# Antibody Mutations Against a DUF2249 Domain-Containing Protein

The target is a DUF2249 domain-containing protein from *Aquabacterium* sp., and the binder is an antibody Fv with a heavy and a light chain.

Target sequence: MSELSTGGLLDVRHLRPHERHAVILASFDALAEGQAIEVVSDHQPVALYHQFASIRRDQFRWESVECGPQVWRVRIQRQDGSFA

Starting design, the first reference: VH: QVQLQQSDAELVKPGASVKISCKASGYTFKGKVVHWAKQKPEQGLEWIGYINTKSGNTKYNEKFKGKATLTADKSSSTAYMQLNSLTSEDSAVYFCKRGGAPHWGQGTTLTVSS VL: DIQMTQSPASLSVSVGETVTITCRASENIDFYLAWYQQKQGKSPQLLVYAALSLEDGVPSRFSGSGSGTQYSLKINSLQSEDFGSYYCQHDYNYPLTFGGGTRLEIK

The structures and binding effects described here are plausible, but all of them are computed predictions and none has been measured.

## 1. Heavy Gly100Asp

The first mutation was Gly100Asp in CDR-H3 of the heavy chain, counting residues sequentially along each chain. Against the reference, the mutant was predicted to bind worse. In the reference, the backbone of heavy Gly100 hydrogen-bonded to target Arg57 and to the backbone of target Ser82. The mutant's own pose was too uncertain to read, but a side chain where glycine has none may have crowded this close contact. The reference stayed as it was.

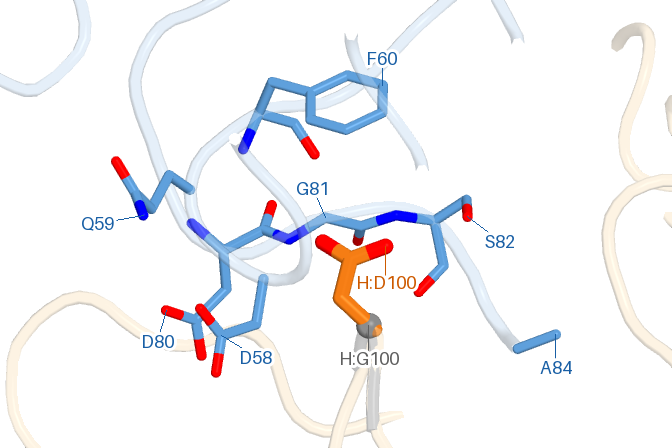
Heavy Gly100Asp, with the old side chain in gray, the new one in orange and target residues including Asp58, Gly81 and Ser82 in blue. Dashes in these pictures mark polar contacts in a single prediction; the text goes by what most predictions agree on, which may be fewer bonds.

## 2. Light Asp91His

The next mutation was Asp91His in CDR-L3 of the light chain. With it introduced, the modelled complex with the target was weaker. The side chain of light Asp91 had hydrogen-bonded to target Ser82 and to the backbone of target Phe83. No reliable contacts could be assigned to His91. Histidine is larger and lacks aspartate's negative charge, so it probably could not stand in for the acid. The reference was kept.

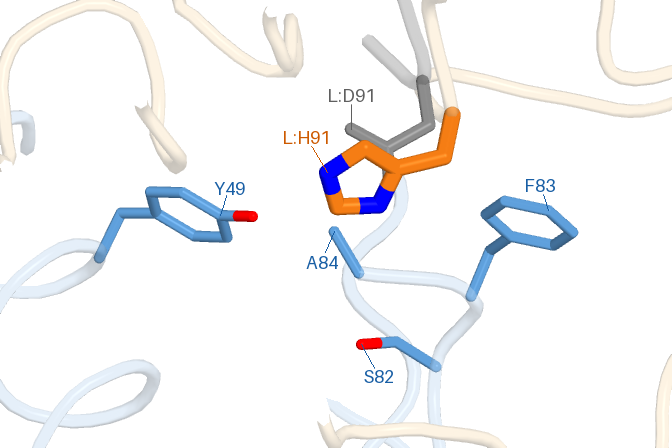
Light Asp91His beside target Ser82, Phe83 and Ala84.

## 3. Light Phe31Tyr

Phe31Tyr changed an aromatic residue in CDR-L1 of the light chain. The mutation was predicted to leave binding about as it was. Light Phe31 had rested against target Val46 and His50; Tyr31 touched Val46 and Tyr49 of the target, and its backbone hydrogen-bonded to Tyr49. Elsewhere, heavy Asn52 gained a hydrogen bond to target Asp80. Both side chains are aromatic and similar in size, which may be why little changed. The mutation was not carried forward.

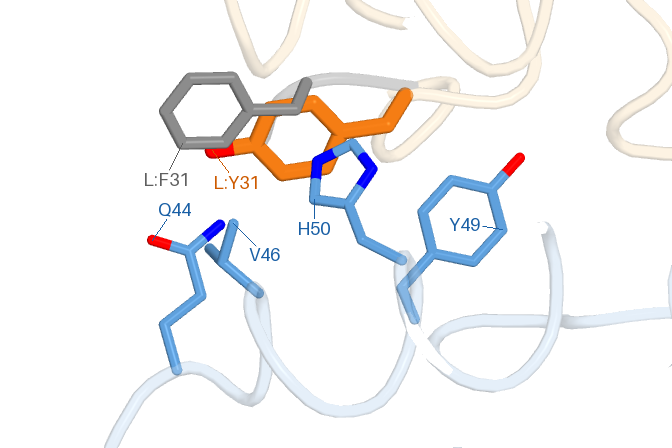
Light Phe31Tyr near target Val46, Tyr49 and His50.

## 4. Heavy Lys54Glu/Gly100Asp and light Tyr32Ser/Tyr94Thr

This mutant combined heavy Lys54Glu/Gly100Asp with light Tyr32Ser/Tyr94Thr. Given these four mutations, the model expected diminished binding. In the reference, heavy Lys54 made only slight contact with target Glu33, while heavy Gly100 supplied its backbone hydrogen bonds. Light Tyr32 lay against target Tyr49 and Trp62 and hydrogen-bonded to Trp62, and light Tyr94 covered target Arg61 and Glu63. The new contacts could not be resolved. Gly100Asp had already been unfavorable alone, so it may have contributed, but the other three effects cannot be separated. The reference did not change.

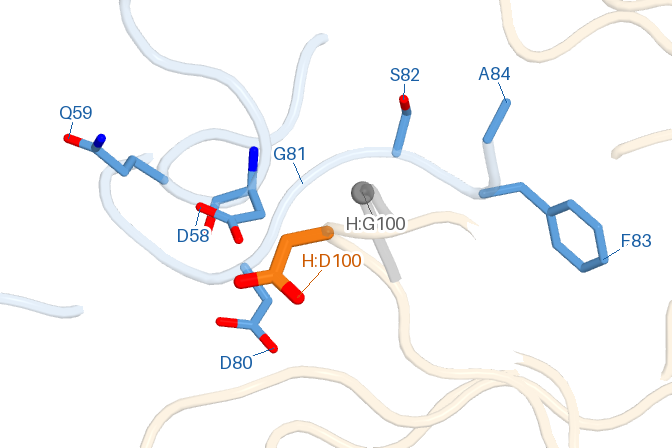
Heavy Gly100Asp from the four-mutation mutant, near target Asp58, Ser82 and Phe83.

## 5. Light Ala34Pro

Ala34Pro placed a proline in CDR-L1 of the light chain. The predicted binding call was essentially no change. Light Ala34 had only grazed target Ala84, and the mutant offered no dependable contact at this position. With so little contact to begin with, there was probably little to lose. The reference was retained.

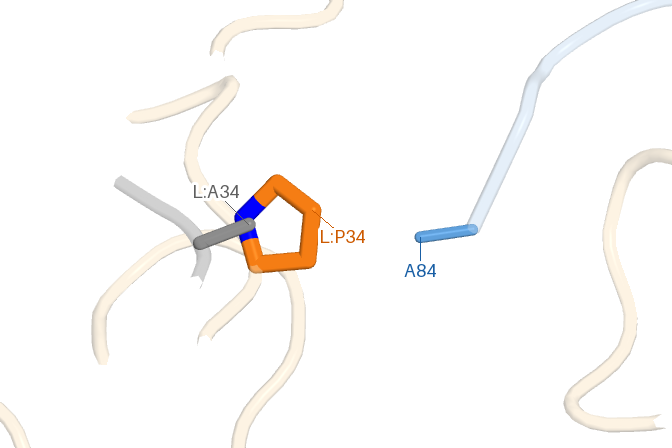
Light Ala34Pro and target Ala84.

## 6. Heavy Lys32Arg/Gly99Arg and light Tyr32His/Tyr92Glu

The next four mutations were heavy Lys32Arg/Gly99Arg and light Tyr32His/Tyr92Glu. Together they were a predicted downgrade to binding. Heavy Lys32 had formed a salt bridge with target Asp58, and heavy Gly99 had sat lightly among target Asp58, Asp80, Ser82 and Phe83. Light Tyr32 had engaged target Tyr49 and Trp62, while light Tyr92 had paired with the backbone of target Ser64. None of the replacements could be placed with confidence. Swapping tiny Gly99 for long arginine may have caused crowding, but the combination does not isolate a culprit. None was carried forward.

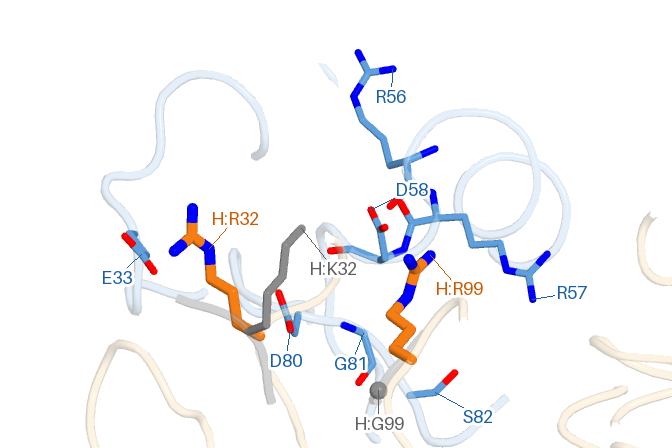
Heavy Gly99Arg and Lys32Arg near target Arg57, Asp58 and Asp80.

## 7. Light Tyr49Asn

Tyr49Asn altered a framework residue of the light chain. Compared with the reference, the mutant was predicted to be worse. Light Tyr49 had packed against target Arg57, whereas Asn49 had no trustworthy placement. Asparagine is smaller and lacks the aromatic ring, so that contact with the arginine was probably reduced. The reference again stood.

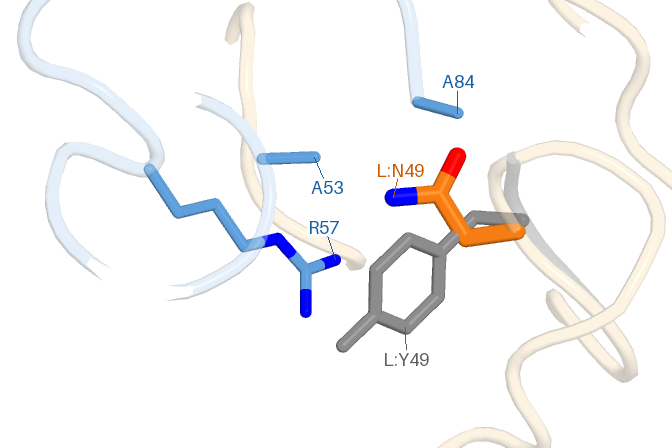
Light Tyr49Asn near target Ala53, Arg57 and Ala84.

## 8. Light Tyr32Ser

Tyr32Ser, previously seen only in a group, was now tried alone in CDR-L1 of the light chain. When it was introduced, the complex was predicted to be tighter. Light Tyr32 had contacted target Tyr49 and Trp62; Ser32 made only a faint contact with Tyr49, and light Tyr92 lost its contact with target Ser64. In return, heavy His35 reached target Gly81 and Ser82, and heavy Tyr50 met Gly81. The local losses do not explain the gain, though the smaller side chain may have let the interface settle differently. Light Ser32 became part of the new reference.

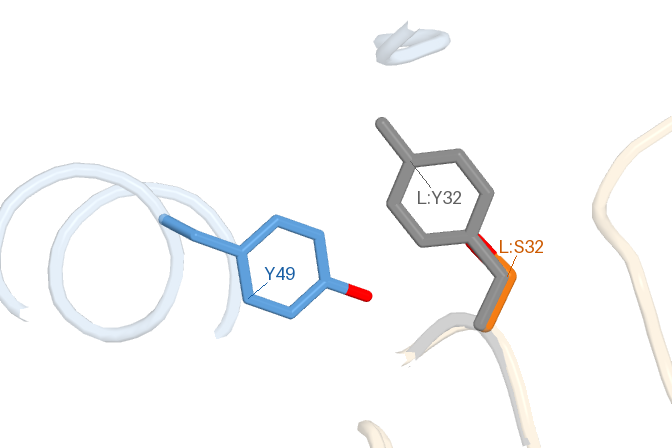
Light Tyr32Ser beside target Tyr49.

## 9. Light Phe31Trp

With Ser32 in place, light Phe31 was changed again, this time by Phe31Trp. The mutation was expected to improve binding. Before and after, residue 31 lay against target Val46, Tyr49 and His50, and its backbone hydrogen-bonded to Tyr49. Two heavy-chain contacts disappeared: His35 with target Gly81, and the Asn52 hydrogen bond to target Asp80. The contact list therefore does not account for the gain, although tryptophan's larger aromatic surface may have helped. Light Trp31 joined the reference.

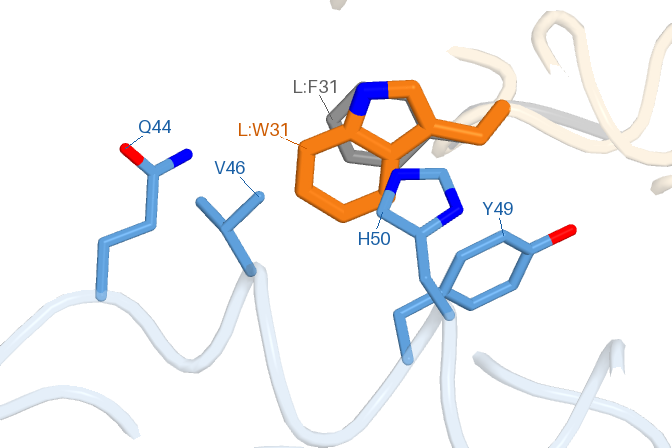
Light Phe31Trp among target Gln44, Val46, Tyr49 and His50.

## 10. Heavy Val33Ala and light Leu52Arg

This mutant paired heavy Val33Ala, in CDR-H1, with light Leu52Arg, in CDR-L2. Given the pair, the model expected improved binding. Heavy Ala33 still touched target Gly81, as Val33 had. Light Arg52 kept Leu52's contact with target His50 and added a hydrogen bond to it, a plausible benefit of the polar side chain. Heavy Tyr50 also gained a hydrogen bond to target Gln79, and light Tyr92 gained one to the backbone of Ser64, while heavy His35 lost one to the backbone of Ser82. The two mutations were not separated, and both entered the reference.

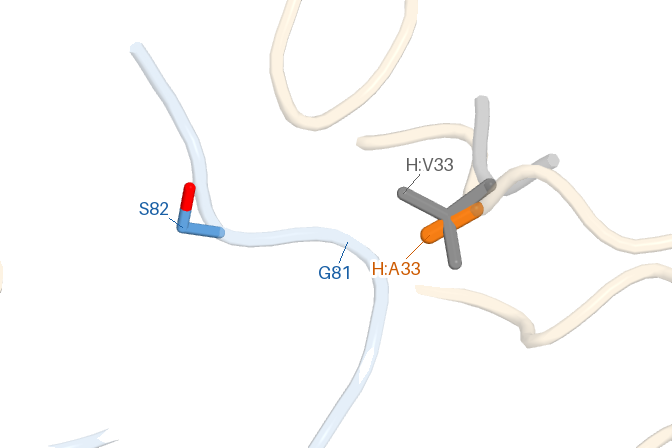
Heavy Val33Ala near target Gly81 and Ser82.

## 11. Heavy Ala33Ser/Gly99Ser and light Tyr92Ile/Asn93Ser

Four mutations followed: heavy Ala33Ser/Gly99Ser and light Tyr92Ile/Asn93Ser. The predicted binding call was a gain. Heavy Ser99 hydrogen-bonded to target Asp58 and packed on Gly81, where Gly99 had made only light contacts; its small hydroxyl-bearing side chain may have helped. Heavy Ser33 touched Gly81 less than Ala33 had. Light Ile92 kept the backbone hydrogen bond to target Arg61 but lost Tyr92's contacts with Glu63 and Ser64, and light residue 93 stayed at the margin. Heavy Gly100 regained a backbone hydrogen bond to target Arg57, while heavy Tyr50 lost its bond to Gln79. The credit cannot be divided, and all four were carried forward.

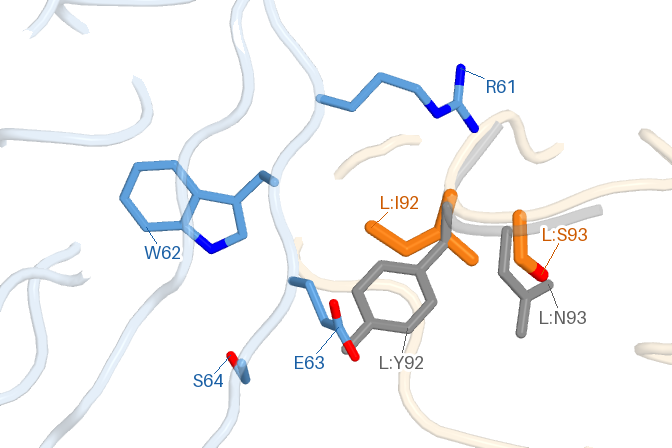
Light Tyr92Ile and Asn93Ser near target Arg61, Glu63 and Ser64.

## 12. Light Tyr49Phe/Glu55Ile/Asp91Gln/Tyr94His

This mutant changed four light-chain residues: Tyr49Phe/Glu55Ile/Asp91Gln/Tyr94His. The set was a large predicted downgrade to binding. Phe49 kept the contact with target Arg57 and added Ala53. Ile55, however, lost Glu55's salt bridge to Arg57, and Gln91 lost Asp91's salt bridge to Arg61 while still bonding to the backbone of Phe83. His94 gave up Tyr94's hydrogen bonds to Arg61 and Gln79, and heavy Ser99 lost its bond to target Asp58. Removing two acids that faced target arginines probably hurt, though their shares are unknown. The reference was unchanged.

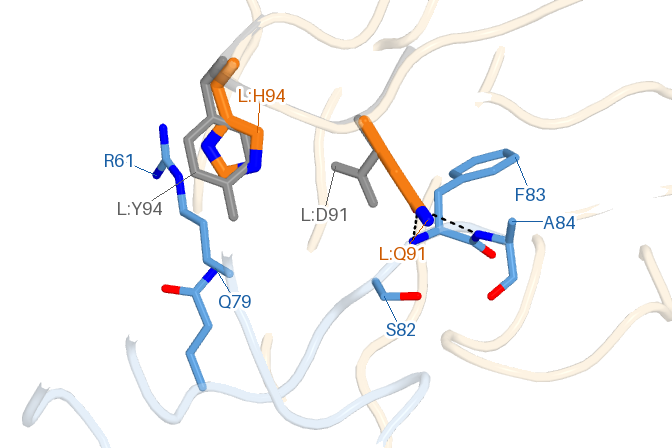
Light Asp91Gln and Tyr94His near target Arg61, Gln79 and Phe83.

## 13. Heavy Gly100Gln and light Trp31Asn/Ala50Met/Asp91Leu

Here heavy Gly100Gln was combined with light Trp31Asn/Ala50Met/Asp91Leu. Compared with the reference, the mutant was predicted to be far worse. Heavy Gly100 had made backbone hydrogen bonds to target Arg57, Ser82 and Phe83. Light Trp31 had covered target Gln44, Val46, Tyr49 and His50, light Ala50 had bonded to His50 through its backbone, and light Asp91 had bridged to Arg61. No replacement contact could be trusted. Leucine cannot replace aspartate's charge, which may be part of the loss, but the four effects remain entangled. The reference held.

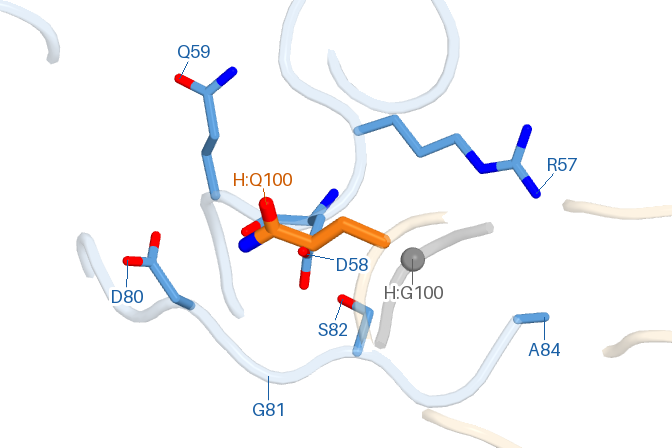
Heavy Gly100Gln near target Arg57, Asp58 and Ser82.

## 14. Heavy His35Gln

His35Gln was a single mutation in CDR-H1 of the heavy chain. With it introduced, the modelled complex was weaker. The side chain of heavy His35 had hydrogen-bonded to the backbone of target Gly81 and packed on Ser82 and Phe83. Gln35 bonded to the backbone of Phe83 instead, without that packing. Heavy Gly100 gained a backbone bond to target Ala84, but heavy Ser99 lost its bond to Asp58. Losing the aromatic ring probably cost contact with Phe83. His35 was kept.

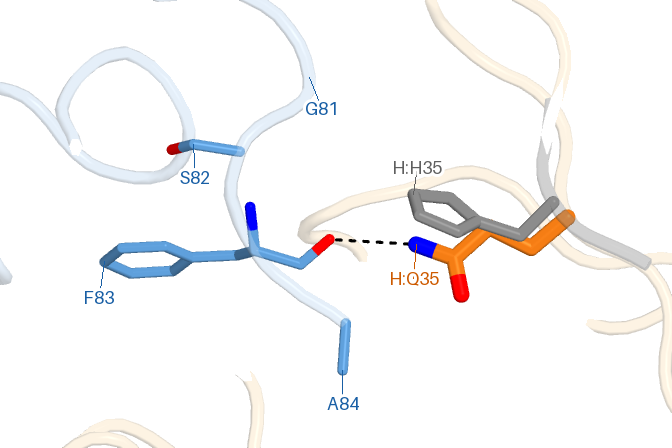
Heavy His35Gln near target Gly81, Ser82 and Phe83.

## 15. Light Gln89Val

Gln89Val replaced a polar residue in CDR-L3 of the light chain. It was expected to leave binding about as it was. Both Gln89 and Val89 packed on target Phe83, and light Asp91 gained a contact with the same residue. The preserved packing is consistent with the small effect. The mutation was not adopted.

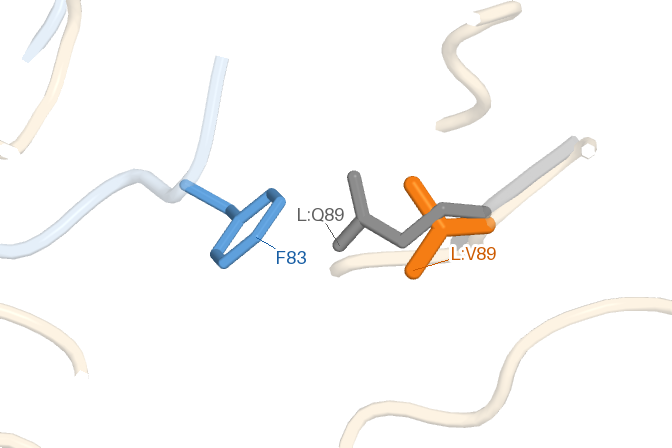
Light Gln89Val against target Phe83.

## 16. Heavy Ser99Gly/Ala101Leu

Ser99Gly/Ala101Leu changed two CDR-H3 residues of the heavy chain, returning position 99 to its starting identity. Given this pair, the model expected greatly diminished binding. Gly99 lost Ser99's hydrogen bond to target Asp58 and its packing on Gly81. Leu101, like Ala101, made only slight contact with target Arg57, Phe83 and Ala84. The missing serine side chain may explain part of the loss, but bulkier Leu101 cannot be excluded. The reference remained.

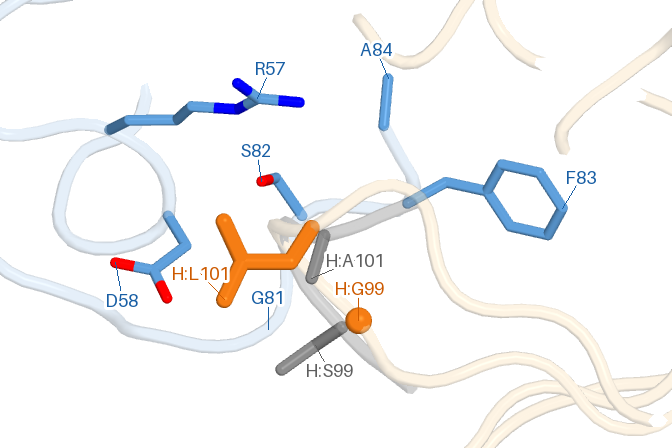
Heavy Ser99Gly and Ala101Leu near target Asp58, Gly81 and Phe83.

## 17. Heavy Ser33Gly/Ser99Thr and light Tyr49Asp/Ile92Tyr

The last mutant joined heavy Ser33Gly/Ser99Thr with light Tyr49Asp/Ile92Tyr. The predicted binding call was a loss. Heavy Thr99 preserved the hydrogen bond to target Asp58 and the contact with Gly81, while Gly33 lost its faint touch on Gly81. Light Tyr92 recovered contacts with target Glu63 and Ser64, and heavy Tyr50 gained contacts with Asp80 and Gly81. Against these, light Asp49 lost most of Tyr49's packing on target Arg57, light Tyr94 lost its bond to Arg61, and heavy Gly100 lost one to Phe83. The missing aromatic ring at light position 49 may have contributed, but the group does not prove it. None of the four was kept.

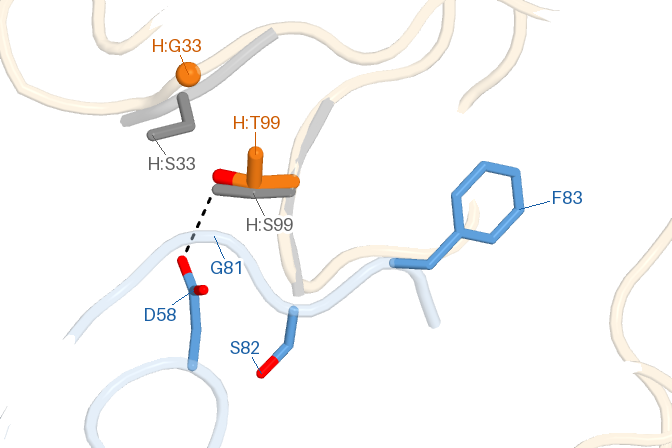
Heavy Ser99Thr and Ser33Gly near target Asp58, Gly81 and Ser82.

## The overall best design

The best design was the reference established by mutant 11, predicted to bind far better than the starting design. It carried heavy Val33Ser/Gly99Ser and light Phe31Trp/Tyr32Ser/Leu52Arg/Tyr92Ile/Asn93Ser.

Final design: VH: QVQLQQSDAELVKPGASVKISCKASGYTFKGKSVHWAKQKPEQGLEWIGYINTKSGNTKYNEKFKGKATLTADKSSSTAYMQLNSLTSEDSAVYFCKRSGAPHWGQGTTLTVSS VL: DIQMTQSPASLSVSVGETVTITCRASENIDWSLAWYQQKQGKSPQLLVYAARSLEDGVPSRFSGSGSGTQYSLKINSLQSEDFGSYYCQHDISYPLTFGGGTRLEIK

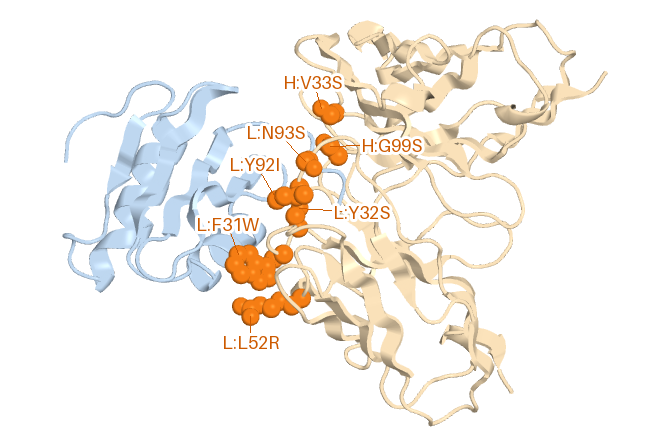
The whole final complex, with the target in pale blue, the binder in pale orange and the side chains that differ from the start as orange spheres.

## What this target favors in a binder

The predictions favor a binder that encloses target Phe83 with largely hydrophobic and aromatic residues. Heavy Trp47 and Trp104 and light Tyr36, Leu96 and Phe98 did this in the final model, though none was tested. Heavy His35 belonged to the same region, and glutamine was a poorer substitute. Light position 89 was more tolerant, since valine served about as well as glutamine.

Heavy position 100 appears to need glycine. Aspartate was unfavorable alone, and glutamine appeared in a much weaker group. At heavy position 99, a small hydroxyl-bearing residue seems suitable for reaching target Asp58. Serine arrived in an improved group and threonine kept the contact, but neither was tested alone.

Charge also matters. Light Asp91 should probably stay acidic: histidine alone weakened predicted binding, and glutamine and leucine both appeared in far weaker groups. Light Glu55 opposite target Arg57 and heavy Lys32 opposite target Asp58 look worth keeping, though they were changed only in combinations.

On the light chain, position 31 favors a broad aromatic residue, with tryptophan ahead of phenylalanine and tyrosine about equal to phenylalanine. Its neighbor at 32 favored serine over tyrosine. Position 49 favors an aromatic residue against target Arg57; asparagine was worse there. Arginine at 52 is promising beside target His50, although it was introduced with a second mutation.

What to avoid, then, is bulk at heavy Gly100, loss of the acid at light 91, and loss of the ring at light 49. The preferences at heavy 33 and light 92 and 93 remain unresolved, because those residues changed only in company.